The target is a TonB family protein from Flavobacteriaceae.

Target sequence: MKKLLVITCFLLGGMGFANAQQTSPVWPGCEDAEDVKKCFNQKLSQHVRENYEYPKNAAGEYVRGKVTISFQIDENGKVLVNSVEGAKPKVNQAAKEMILKIPEMEPGTLNGEPDARNFTVPFNF

Starting minibinder sequence: SVESYKNQIISILNRLYKVASPQAKKLIKKVIKQVRNAKKVEDLKEALKLLRELLKLVKKYAGKVAQDEVEDAIVLAKMAIKDAEQ

Computed backbone of the complex, before any changes:
Amino acid sequence: MKKLLVITCFLLGGMGFANAQQTSPVWPGCEDAEDVKKCFNQKLSQHVRENYEYPKNAAGEYVRGKVTISFQIDENGKVLVNSVEGAKPKVNQAAKEMILKIPEMEPGTLNGEPDARNFTVPFNF
Amino acid sequence: SVESYKNQIISILNRLYKVASPQAKKLIKKVIKQVRNAKKVEDLKEALKLLRELLKLVKKYAGKVAQDEVEDAIVLAKMAIKDAEQ
Repeated sequence: MKKLLVITCFLLGGMGFANAQQTSPVWPGCEDAEDVKKCFNQKLSQHVRENYEYPKNAAGEYVRGKVTISFQIDENGKVLVNSVEGAKPKVNQAAKEMILKIPEMEPGTLNGEPDARNFTVPFNF
Repeated sequence: SVESYKNQIISILNRLYKVASPQAKKLIKKVIKQVRNAKKVEDLKEALKLLRELLKLVKKYAGKVAQDEVEDAIVLAKMAIKDAEQ
């Protein structure tokens, strides 16, 4: 009997985000930001600039290329790399090593519980 | 994925085989077999060991293009090992 009222409320409430309350991961230094998600993206961009190291080939030339990384901030606030896709193995490794340097942070939540957040980011190095 | 990295390693090794010395050809065939048959992390680590021996040969007897190809295969093997351990 109690479960029928939930279905009715969903239909009457239109498309509202009634099935989830979510918070974003909080990058260190974003704790007081007005927009935590925007702060996260700014910190990620800064992290990439500061931590990406261009690899060199056997001739001593820098190796450039495109790479797409899928990663998550898990329920413990730790970064995990889901996948790395690109044509240049040296670029793929350098990008993965840079992503793995992302600091531990406050995890995102779903309905008040820590929950993993996934990101897919294309890079052109 | 582990299988994607294995396929890329084999592709590199097939290209190198075509232009390799007889000594290098023997080692390349051994590495291809080890990679193709790898089922466990330990098998991938053995493939990595063999790739490092191949790098020693290529550094001594071949040009920088061949060195780059073997270095790429080593990177792919390391990435395969990491995925298999995850």

Every structure and binding outcome here is computed rather than measured.

The first design carries Lys78Glu in binder helix 4, where the lysine only grazes target Gln93. Relative to the starting baseline, is it predicted to bind more tightly or more loosely?

Result: More tightly, and it becomes the baseline. Glu78 hydrogen-bonds to target Gln93, and binder Asp68 gains a salt bridge to target Lys90. An acid probably suits this lysine-bearing surface better than another positive charge does.

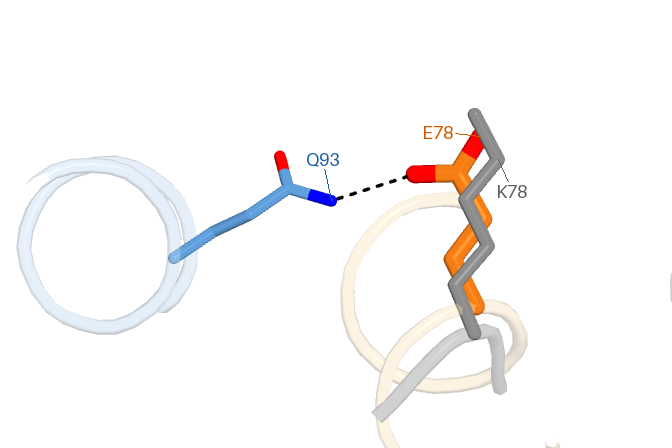
Lys78Glu beside target Gln93, with the old side chain gray, the new one orange and the target blue. Dashes in these pictures mark polar contacts in a single prediction; the discussion ignores those that don't recur across predictions.

Binder Glu71, in helix 4, forms a salt bridge with target Lys90. Is Glu71Val a better predicted binder than the baseline?

Result: No, it is far poorer and is discarded. No reliable bound arrangement emerges, plausibly because valine cannot pair with the lysine's charge.

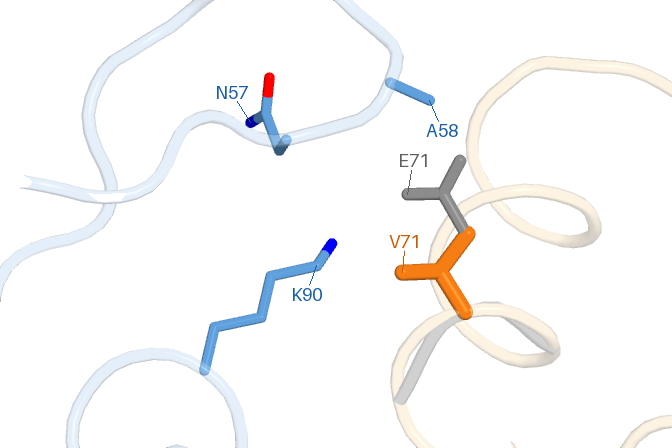
Glu71Val overlaid on the baseline pose, with target Asn57, Ala58 and Lys90.

Glu71Ile replaces the same partner of target Lys90 with a larger hydrophobic residue. Would the modelled complex be more or less stable?

Result: Much less stable, so Glu71 stays. The binder's placement is again uncertain, suggesting that extra nonpolar surface cannot replace the salt bridge.

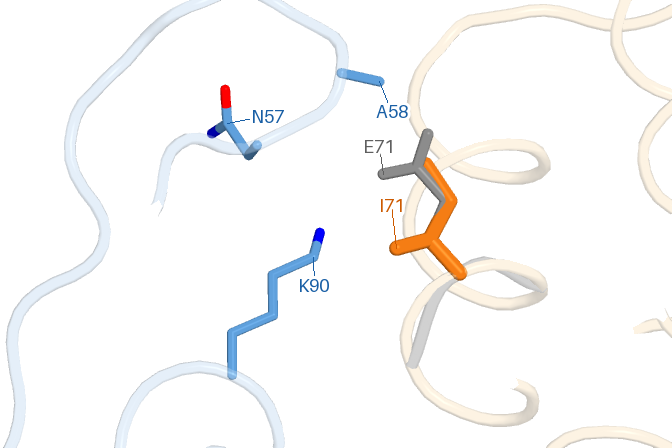
Glu71Ile overlaid on the baseline pose, with target Asn57, Ala58 and Lys90.

Binder Val75, in helix 4, rests against target Pro89, Lys90 and Gln93. Is Val75Thr expected to bind more tightly or more loosely than the baseline?

Result: Far more loosely, with no dependable model of the complex, and valine is kept. Threonine has nearly the same shape, so the likely cost is burying a hydroxyl where a methyl group sat.

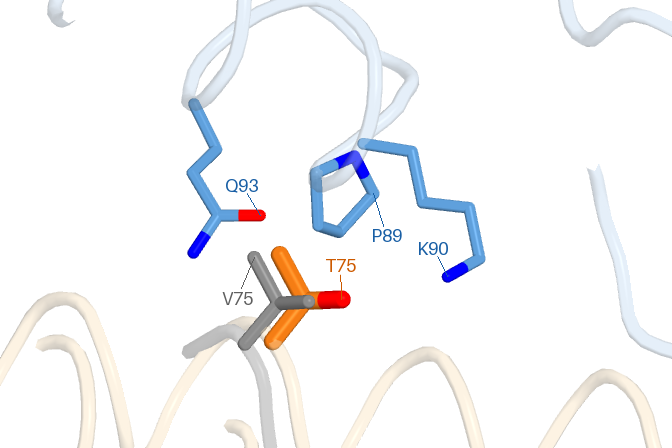
Val75Thr with target Pro89, Lys90 and Gln93.

In helix 4, binder Gln67 lies against target Ala58, while Glu78 hydrogen-bonds to target Gln93. Does Gln67Phe/Glu78Phe make a better predicted binder?

Result: No, a much poorer one, and the baseline stands. The binder cannot be placed with confidence. Bulky rings or the lost acid could be responsible, but the mutations' effects cannot be separated.

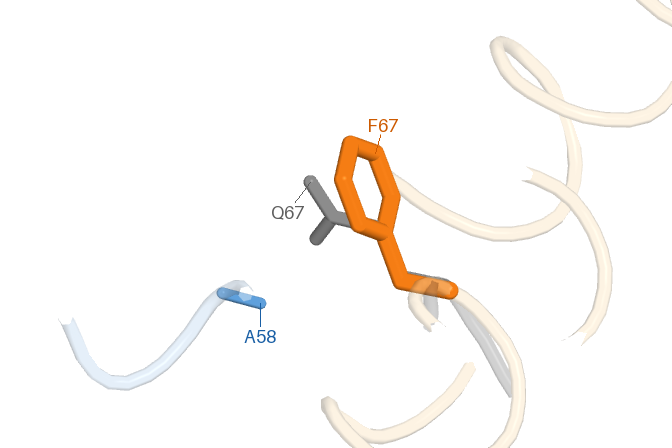
Gln67Phe with target Ala58.

Binder Asp68, in helix 4, touches target Ala58, hydrogen-bonds to its backbone and forms a salt bridge with target Lys90. Would Asp68Gln make the predicted complex more or less stable?

Result: Far less stable, so Asp68 remains. The model finds no convincing way to dock this design. Glutamine is neutral and longer, so it probably forfeits the salt bridge and fits the target loop less well.

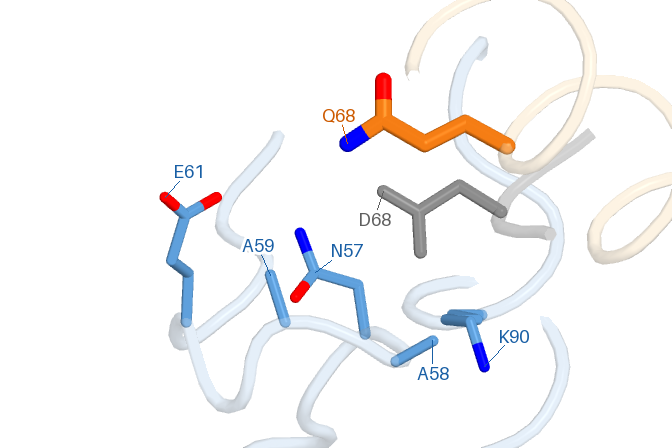
Asp68Gln with target Asn57, Ala58, Ala59, Glu61 and Lys90.

Binder Ile12, in helix 1, makes no consistent target contact, and Lys82, in helix 4, just brushes target Lys96. Is Ile12Arg/Lys82Glu a tighter or a looser predicted binder?

Result: Tighter, and both mutations join the baseline. Arg12 settles against target Pro89, and Glu82 forms a salt bridge with target Lys96, replacing a like-charge pairing. Either could help, and this design alone cannot divide the credit.

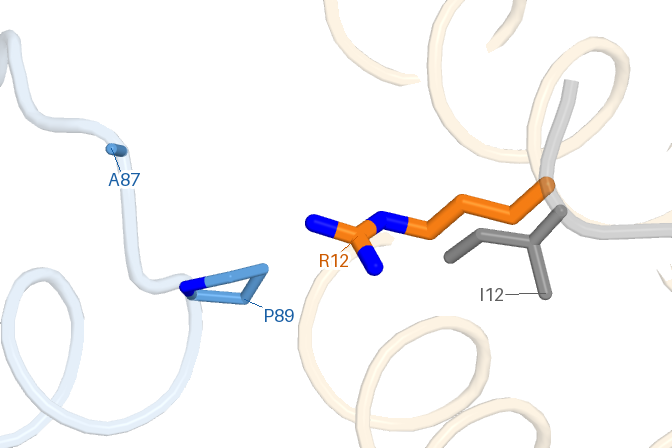
Ile12Arg with target Ala87 and Pro89.

Binder Val19, in helix 1, has no lasting contact with the target. Is Val19Thr predicted to bind better than the baseline?

Result: Yes, and it is carried forward. Thr19 does not engage the target either, so the contacts do not explain the gain.

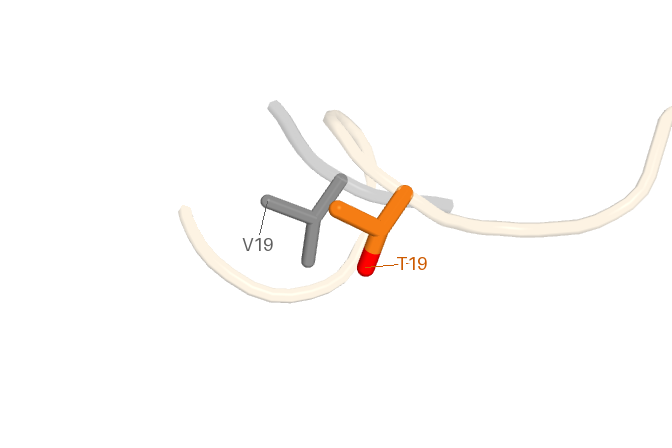
Val19Thr, with no target residue near enough to draw.

Binder Gln86, in the loop ending the chain, lightly touches target Val81. With Gln86Phe, would the computed complex be more or less stable?

Result: Less stable, and glutamine is retained. Phe86 finds no regular partner on the target, which may leave its hydrophobic ring exposed for no return.

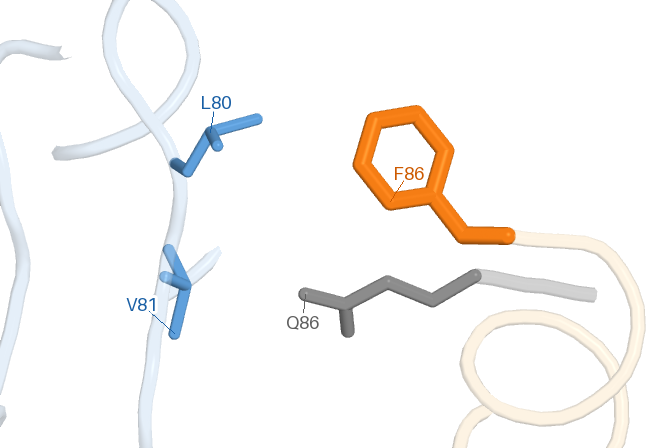
Gln86Phe with target Leu80 and Val81.

In helix 4, binder Glu71 pairs with target Lys90, and Leu76 leans on target Pro89. Should Glu71Val/Leu76Met tighten or loosen predicted binding?

Result: It loosens it greatly, yields no trustworthy docking and is dropped. Glu71Val was already very damaging alone, so this says little about methionine at position 76.

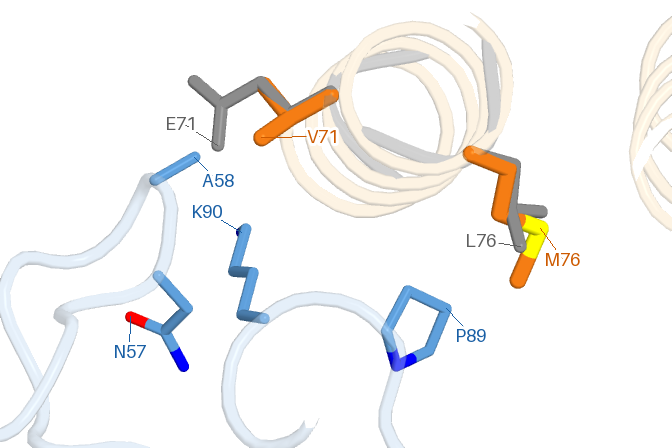
Glu71Val/Leu76Met overlaid on the baseline pose, with target Asn57, Ala58, Pro89 and Lys90.

Leu76Tyr puts an aromatic ring in place of the binder leucine that meets target Pro89. Is this design the better predicted binder?

Result: No, it is far poorer, and Leu76 stays. Tyr76 still touches Pro89, but binder Arg12, Val75 and Met79 lose their packing against target Pro89, Lys90 and Gln93, respectively. The larger ring may wedge the surrounding surfaces apart.

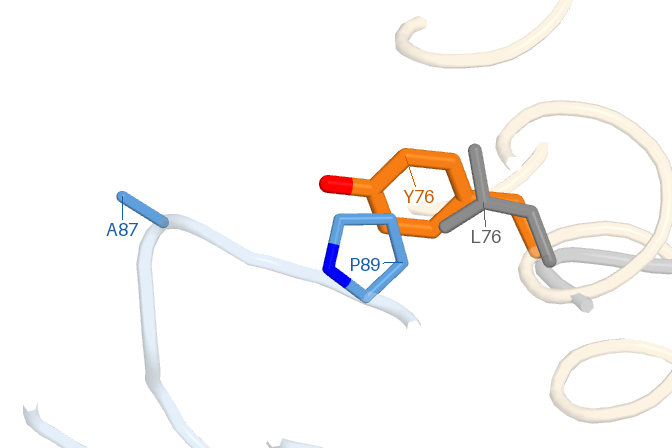
Leu76Tyr with target Ala87 and Pro89.

Binder Thr19, in helix 1, has no regular target partner, whereas Asp68, in helix 4, engages target Ala58 and Lys90. Would Thr19Lys/Asp68Glu leave the modelled complex more or less stable?

Result: Less stable, so neither is adopted. Glu68 keeps the packing and backbone hydrogen bond with target Ala58, and it also touches and hydrogen-bonds to target Asn57, but the Lys90 salt bridge disappears. That loss may outweigh the additions, although Lys19 could also contribute.

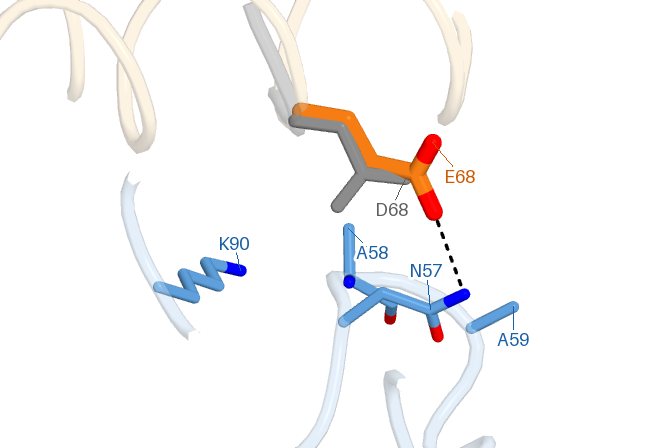
Asp68Glu with target Asn57, Ala58, Ala59 and Lys90.

Binder Arg12 reaches from helix 1 to target Pro89, and Arg12Ile restores the starting residue. Is predicted binding tighter or looser than the baseline's?

Result: Looser, so arginine is kept. Ile12 makes no consistent target contact, and binder Val75 loses touch with target Lys90. Because Glu82 is still present, this isolates a contribution from Arg12, probably owed to its longer reach.

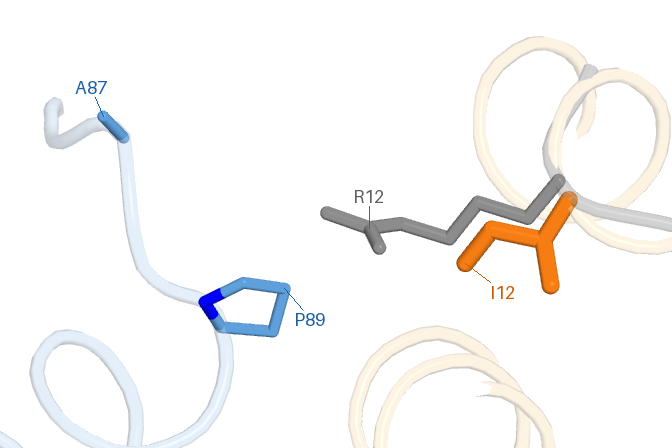
Arg12Ile with target Ala87 and Pro89.

Glu78Asp shortens the binder's helix 4 acid that hydrogen-bonds to target Gln93. Is this version expected to be a better binder?

Result: No, the two are on par, and the baseline keeps Glu78. Asp78 only skims Gln93, which suggests that the hydrogen bond matters less than having an acid in place of the original lysine.

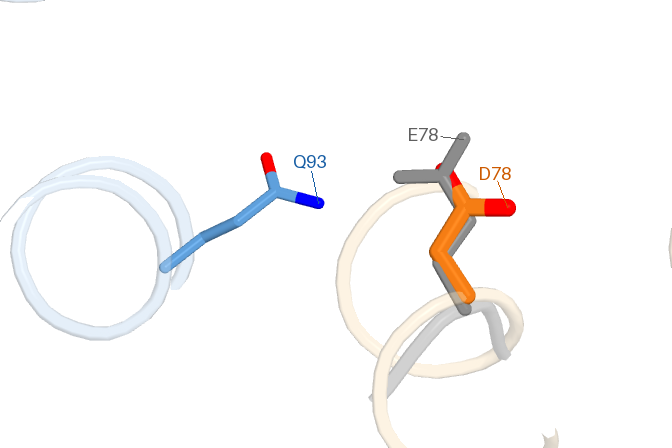
Glu78Asp with target Gln93.

Binder Asp72, in helix 4, sits against target Pro89 and forms a salt bridge with target Lys90. If Asp72Leu goes in, is the predicted complex more or less stable?

Result: Much less stable, and the baseline is unchanged. No well-defined binding mode appears. Leucine could in principle cover a proline, so the missing charge is the likelier problem.

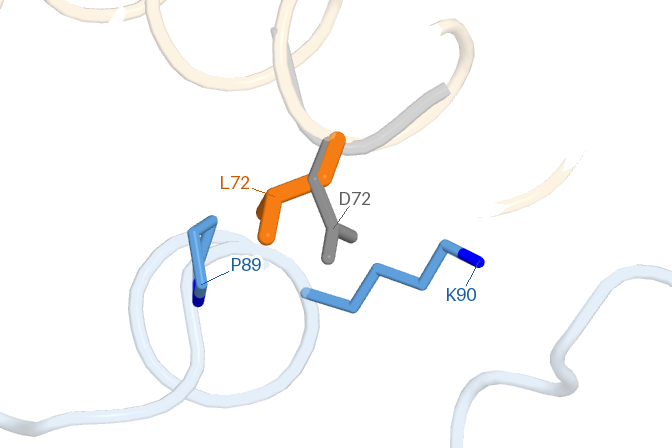
Asp72Leu overlaid on the baseline pose, with target Pro89 and Lys90.

Binder Asp68 and Asp72 both pair with target Lys90, and they touch target Ala58 and Pro89, respectively. Is Asp68Pro/Asp72Phe computed to bind more tightly or more loosely?

Result: Far more loosely, and both aspartates stay. The bound position is unresolved. Losing the acids probably weakens the hold on Lys90, and proline may also distort helix 4, but neither mutation can be singled out.

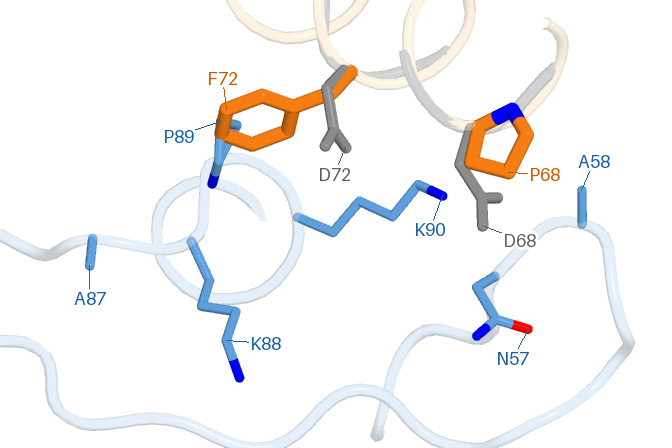
Asp68Pro/Asp72Phe overlaid on the baseline pose, with target Asn57, Ala58, Ala87, Lys88, Pro89 and Lys90.

Binder Lys64, in helix 4, rests on target Ala58. Does Lys64Ile give a better predicted binder than the baseline?

Result: No, they are about equal, and Lys64 remains. Ile64 touches target Ala58 and Ala59, and binder Glu71 now meets Ala58 too. Extra packing against this loop apparently adds little.

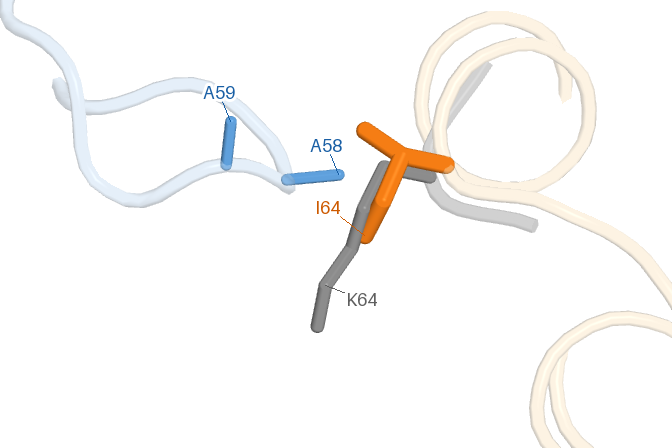
Lys64Ile with target Ala58 and Ala59.

The best design overall is Ile12Arg/Val19Thr/Lys78Glu/Lys82Glu. It is predicted to bind far better than the starting design, and its interface is modelled with confidence.

Final sequence: SVESYKNQIISRLNRLYKTASPQAKKLIKKVIKQVRNAKKVEDLKEALKLLRELLKLVKKYAGKVAQDEVEDAIVLAEMAIEDAEQ

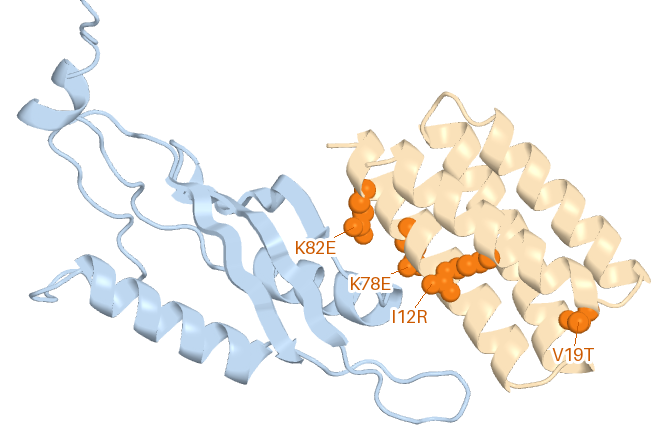
The whole final complex, with the target pale blue, the binder pale orange and side chains that differ from the start as orange spheres.

The predictions favor a binder whose helix 4 offers acids to the target's lysines. Binder Asp68, Glu71 and Asp72 gather around target Lys90, and every design that replaces any of them fares worse. Binder Glu82 and Asp83 pair with target Lys96, though neither is tested alone. At binder position 78, facing target Gln93, glutamate and aspartate serve about equally.

Between these charged patches, the models favor aliphatic side chains against target Pro89, namely binder Val75 and Leu76, supported by the long Arg12 from helix 1. Binder Met79, never varied, covers target Asn92 and Gln93. Binder position 64 accepts lysine or isoleucine, and threonine is preferred to valine at 19 for reasons the contacts do not reveal.

The predictions argue against neutralizing the acids around target Lys90, putting a polar group at binder position 75 or crowding position 76 with an aromatic ring. They also disfavor phenylalanine at binder position 86, or at 67 and 78 together.